Engineer: The target is the IS200/IS605 family transposase from Leptospira kmetyi: MKIIKLDKIKRKSRLTHSEYRNDYHLMFATKSYNPWLNPLLIIRIRILFREKAEELNLKLYLVNGFKNHIHVLLSIPPTITISNTVRHLKGYSSRVLGKKKFWKEGYLIQSIGEKDFALAFSNIQNQAKYHRNRSAQNEIREFLKSA

The starting binder is this minibinder: MMTREEIEDYREKEKELLERALKIMEDFLDRKDDLSEAEHDEYFEKIYQIAGEMGVGPEYSKEQMFGFHREDLL

The predicted pose of the binder on its target:
Amino acid sequence: MKIIKLDKIKRKSRLTHSEYRNDYHLMFATKSYNPWLNPLLIIRIRILFREKAEELNLKLYLVNGFKNHIHVLLSIPPTITISNTVRHLKGYSSRVLGKKKFWKEGYLIQSIGEKDFALAFSNIQNQAKYHRNRSAQNEIREFLKSA
Amino acid sequence: MMTREEIEDYREKEKELLERALKIMEDFLDRKDDLSEAEHDEYFEKIYQIAGEMGVGPEYSKEQMFGFHREDLL
Repeated sequence: MKIIKLDKIKRKSRLTHSEYRNDYHLMFATKSYNPWLNPLLIIRIRILFREKAEELNLKLYLVNGFKNHIHVLLSIPPTITISNTVRHLKGYSSRVLGKKKFWKEGYLIQSIGEKDFALAFSNIQNQAKYHRNRSAQNEIREFLKSA
Repeated sequence: MMTREEIEDYREKEKELLERALKIMEDFLDRKDDLSEAEHDEYFEKIYQIAGEMGVGPEYSKEQMFGFHREDLL
């Protein structure tokens, strides 16, 4: 006798650890920290990153930003490197937005464990509130401390 | 704070909102050189509504949402 209910229960456990180990908080800035990012442009960037993520089989959880920098919460499968992932996201969006050097060179990335995932999501979602009294440089400093 | 499952549900909701926003932006691009000021404002209102549903910039007024130049919608 085959137990179909057991297969459904084990399906939940098969997804947990691999996906969590591949979660990242990625941050990068506009060229020269120019304050080009308004909320409308953030929506456009969400669309572009989601399109590219689907093409690359990335799981994109959240894209947000404020003035001169972008935060991305995503899972990167083992079939693509972190560096290639970032290159594709920056390159595609720069091309579509029509500005050859839209993004500053470089990025910051940190792996995110299960215990920190919800907090990272919340912090990224509340970017406008966070930056009422804080600069991008302050946030970069805080990011580097948590690494 | 949202659970992992609630965050997955958010991803699906955001997909629908972004698809609606994309259709509005594409329609705007097709027509923007022929729009009246009132028609321009209607496109901005639709995008502003969708942005609110996504939680993007809830502290922004319409002017802050779209910047100083309305012609910069896309």

Analyst: Nothing here is measured in a lab; the structures and the effect of every swap are computed.

Engineer: Is it true that Y60→L would leave binding unaffected?

Analyst: No, predicted binding drops. From a binder loop, Y60 rests against target P39, F66 and A128, while leucine reaches only P39. The broad ring probably covers this nonpolar patch better.

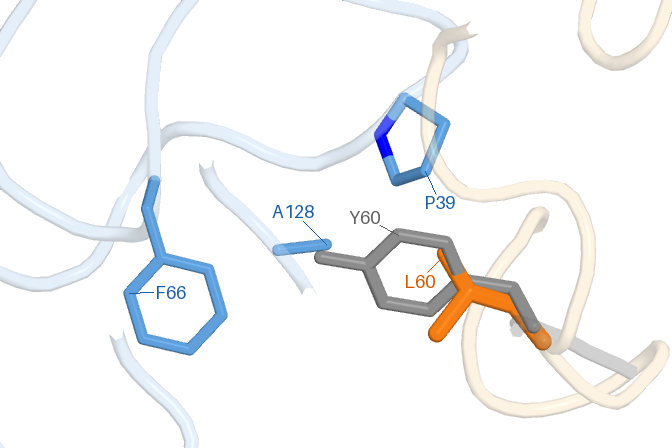
Y60→L near target P39, F66 and A128, with the old side chain gray, the new one orange and target residues blue. These views use one predicted model apiece and draw its polar contacts as dashes; a bond that most other predictions lack is treated as absent in the text.

Engineer: With Y10→F, does the binder hold on any differently?

Analyst: Yes, its modelled hold weakens. Y10, in helix 1, hydrogen-bonds to target R46 and lies against L62 and F121. Phenylalanine keeps only F121, suggesting the hydroxyl helps seat the ring.

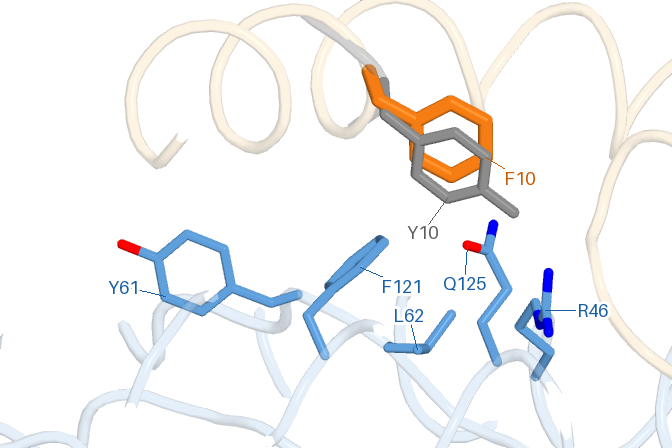
Y10→F with target R46, Y61, L62, F121 and Q125.

Engineer: Does the mutant with E14→L and Q64→M hold on as well as before?

Analyst: No, it is predicted to hold far less well. E14, in helix 1, forms salt bridges with target R46 and R50, which leucine cannot do. Position 64, in helix 3, only grazes the target either way. The lost charge is the likelier cause, though the swaps come together.

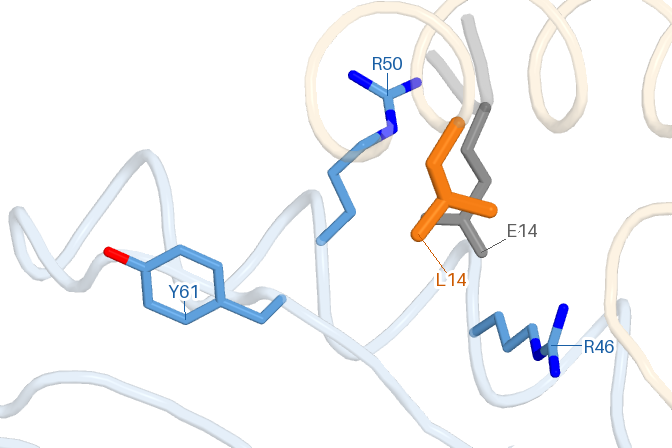
E14→L with target R46, R50 and Y61.

Engineer: True or false: L18→V would cost some binding.

Analyst: True, computed binding falls. L18, in helix 1, nestles against target R46, I47 and R50. The shorter valine loses its packing with R46, so reach seems to matter.

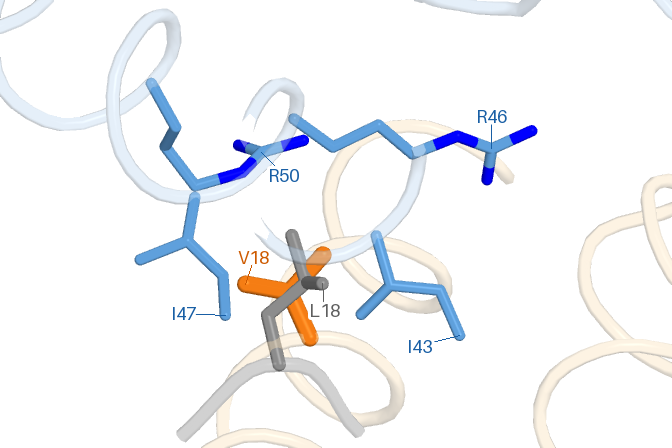
L18→V with target I43, R46, I47 and R50.

Engineer: Does the E59→K mutant bind less well than the best design so far?

Analyst: Yes, less well in the prediction. E59, in a loop, brushes target A128 and K129, whereas lysine makes no lasting contact. Repulsion from K129 is plausible, but such faint contacts explain little.

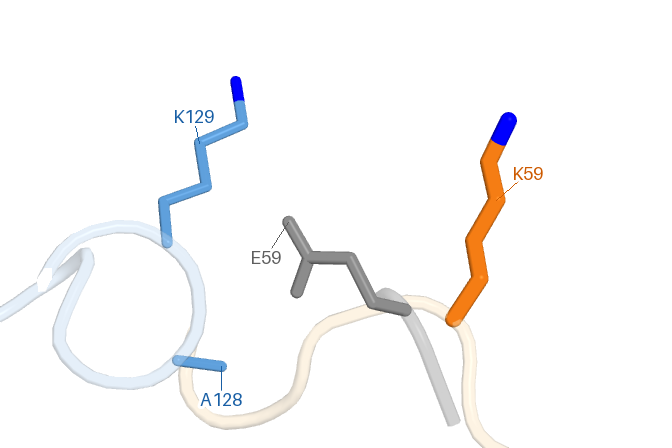
E59→K with target A128 and K129.

Engineer: Would E14→S leave binding unaffected?

Analyst: No, binding is expected to drop. Serine loses the salt bridges to target R46 and R50, and binder E8 loses its own to target K59. Both replacements for E14 remove the charge, which suggests the arginine pair wants an acid. The starting binder remains the best design so far.

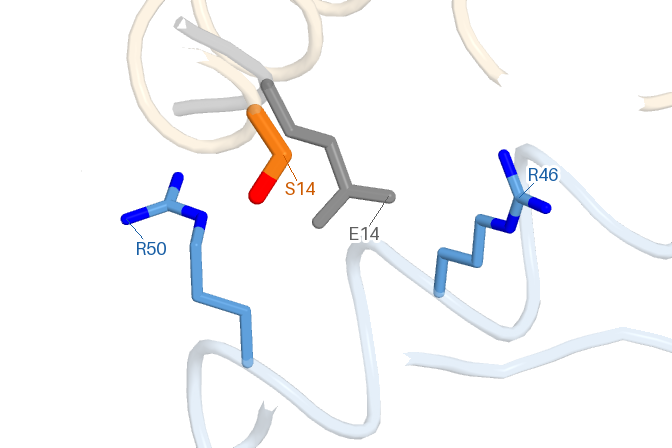
E14→S with target R46 and R50.

Engineer: If we swap in M54→I and G55→E, does the hold change?

Analyst: Yes, the predicted hold improves, and both swaps carry forward. In helix 2, isoleucine gives up most of methionine's contact with target I43. In the adjoining loop, glutamate hydrogen-bonds to target Q125, which glycine hardly reached, and binder V56 gains packing against target I42 and R46. Neither swap can be credited alone.

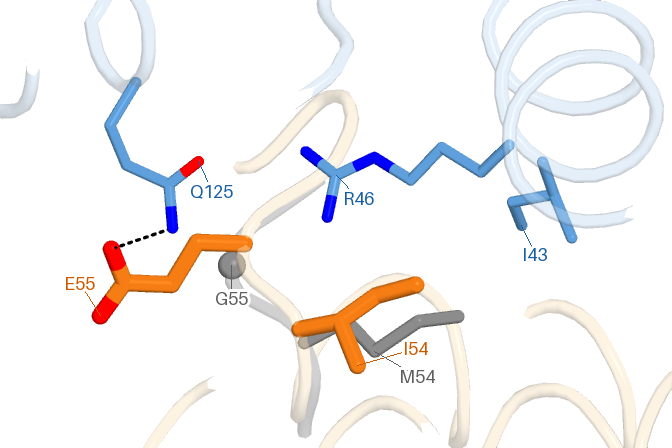
M54→I and G55→E with target I43, R46 and Q125.

Engineer: Adding D72→E, does the binder hold on as well as before?

Analyst: Yes, and even better in the model, so this swap stays too. D72, in helix 3, has no stable partner on the target. Glutamate hydrogen-bonds to target N38, probably because its extra carbon carries the same charge farther.

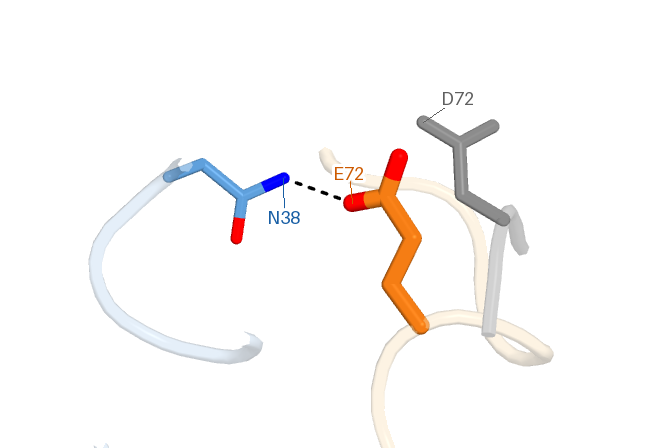
D72→E near target N38, with the old binder laid onto the new pose.

Engineer: True or false: H69→F would cost some binding.

Analyst: False; it gains predicted binding and becomes the best design so far. Histidine makes no consistent contact from helix 3, while phenylalanine settles against target L40, plausibly shielding that greasy side chain from water. Binder Y10 loses its hydrogen bond to target R46, so that bond appears dispensable here.

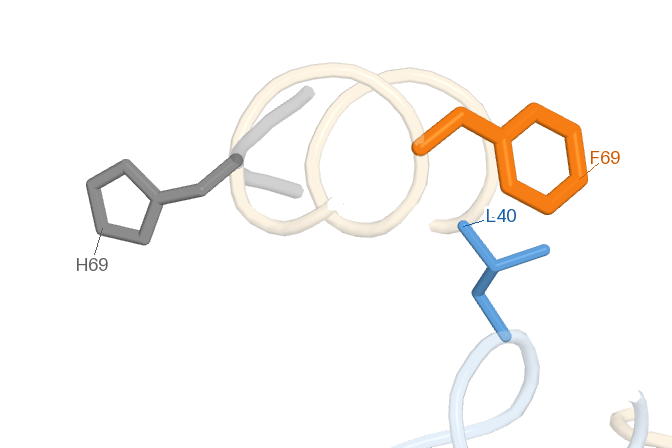
H69→F near target L40, with the old binder laid onto the new pose.

Engineer: Does the L73→A mutant bind less well than that design?

Analyst: No, it is computed to bind about as well, and L73 stays. Alanine loses leucine's contact from helix 3 to target L40, but binder L74 picks that residue up, which may compensate.

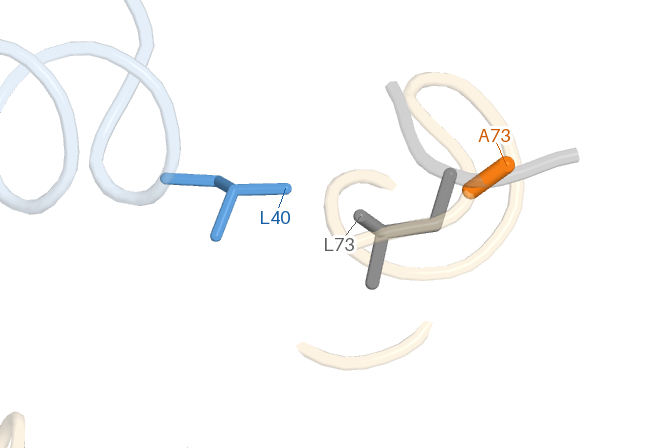
L73→A with target L40.

Engineer: Is it true that K15→R with L22→Y would leave binding unaffected?

Analyst: Yes, predicted binding is essentially unchanged, and neither is kept. Both sit in helix 1. Arginine leans on target R50 as lysine does, and tyrosine keeps leucine's contact with target I47 while adding I3. Preserving the old contacts may explain the tolerance.

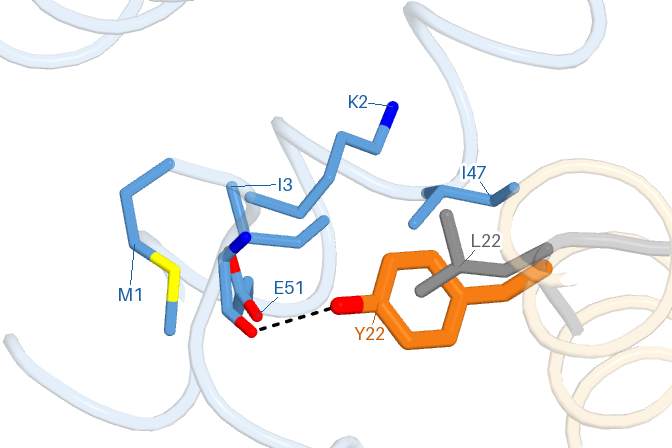
L22→Y with target M1, K2, I3, I47 and E51.

Engineer: With L18→F and F68→M, does the binder hold on differently?

Analyst: Yes, its predicted hold is far weaker. Beforehand, L18 fits against target R46 and I47, and F68, in helix 3, against N38 and P39. The mutant has no reliable placement, so its contacts cannot be read. Crowding at 18 or losing the ring at 68 could be responsible.

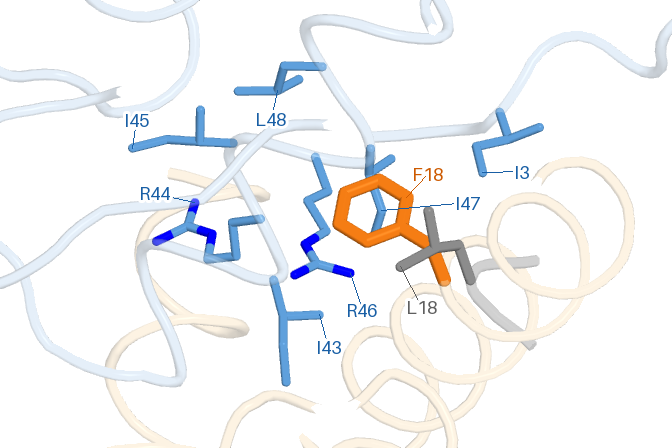
L18→F laid onto the earlier design's pose, with target I3, I43, R44, I45, R46, I47 and L48.

Engineer: Does the mutant with E26→D and F69→N hold on as well as before?

Analyst: No, far less well in the model. Position 26, in helix 1, makes no sustained target contact either way. The small, polar asparagine loses phenylalanine's contact with target L40. The binder also shifts, with F68 leaving target N38 and P39, and E72 losing its hydrogen bond to N38. That suggests F69 anchors helix 3, though E26→D may contribute.

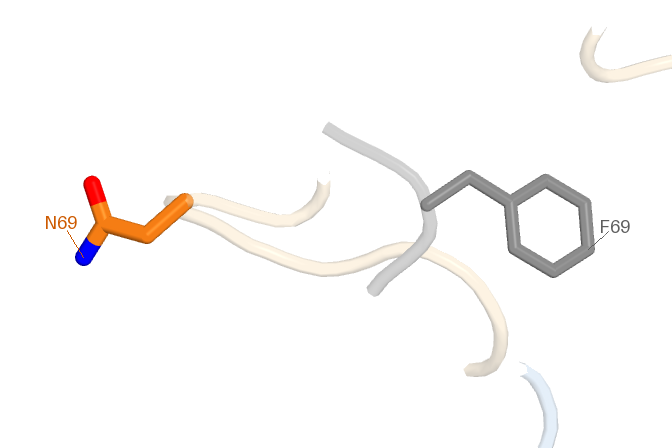
F69→N with the old binder laid onto the new pose and no target residue close enough to draw.

Engineer: True or false: R4→Y would cost some binding.

Analyst: False; expected binding stays about level, and R4 is retained. From helix 1, arginine lies against target Y20 and F117, forms a salt bridge with D23 and hydrogen-bonds to Y61. Tyrosine instead hydrogen-bonds to target K59 and rests on Y61, apparently a fair trade.

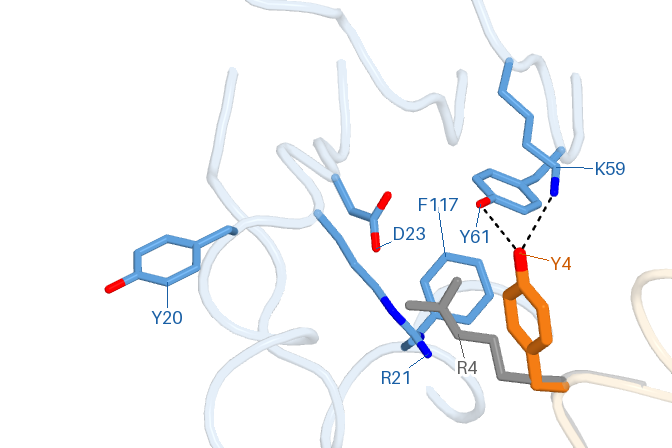
R4→Y with target Y20, R21, D23, K59, Y61 and F117.

Engineer: Does the E72→N mutant bind less well than the best design so far?

Analyst: No, about as well by prediction, and E72 stays. Asparagine keeps the contact with target L40 but loses the hydrogen bond to N38 and a salt bridge to R44. It is about as short as aspartate, so reach alone cannot explain this position. With F69 now present, those bonds may matter less.

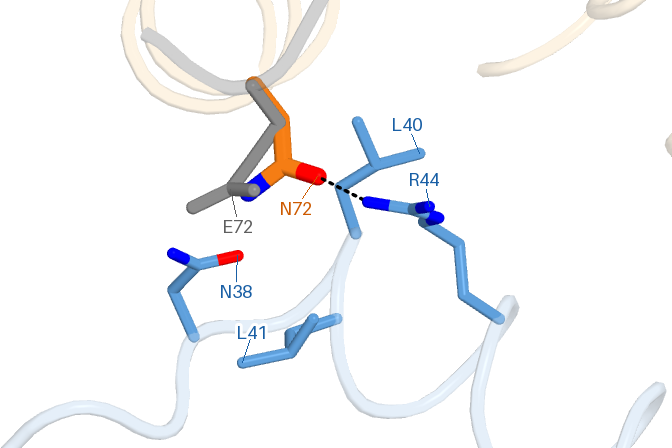
E72→N with target N38, L40, L41 and R44.

Engineer: Would M1→L leave binding unaffected?

Analyst: Yes, modelled binding is about the same, and M1 remains. At the binder's tip, leucine keeps methionine's contacts with target A118 and L119 and loses only S122. Either nonpolar side chain seems to serve.

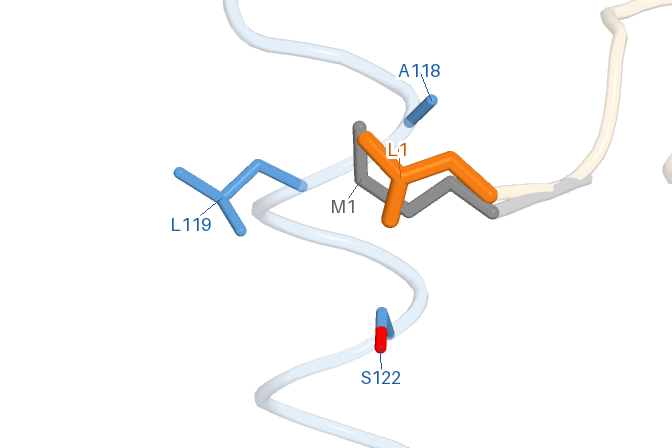
M1→L with target A118, L119 and S122.

Engineer: Which design comes out best overall?

Analyst: The one carrying M54→I, G55→E, D72→E and H69→F, predicted to bind far better than the start, with a confidently modelled interface: MMTREEIEDYREKEKELLERALKIMEDFLDRKDDLSEAEHDEYFEKIYQIAGEIEVGPEYSKEQMFGFFREELL

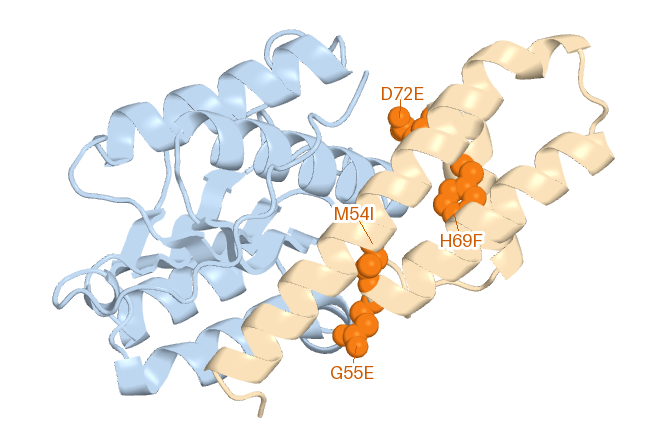
The final complex, target pale blue and binder pale orange, with side chains that differ from the start as orange spheres.

Engineer: What does this target want from a binder?

Analyst: Along helix 1, the predictions favor an acid at 14 facing target R46 and R50, leucine at 18 against R46 and I47, and tyrosine at 10 against F121. Around target P39 and L40, they favor aromatic rings at binder positions 60 and 69. Glutamate at 55, reaching target Q125, is favored together with I54. At 72, glutamate beats aspartate, though asparagine does about as well once F69 is present. Binder positions 1, 4 and 73 tolerate the swaps tried, as do 15 and 22 together.

The predictions argue against removing the charge at 14, shortening 18, or placing phenylalanine at 10, leucine at 60 or lysine at 59. The largest predicted losses come from E14→L with Q64→M, L18→F with F68→M, and E26→D with F69→N, with the blame within each pair unresolved.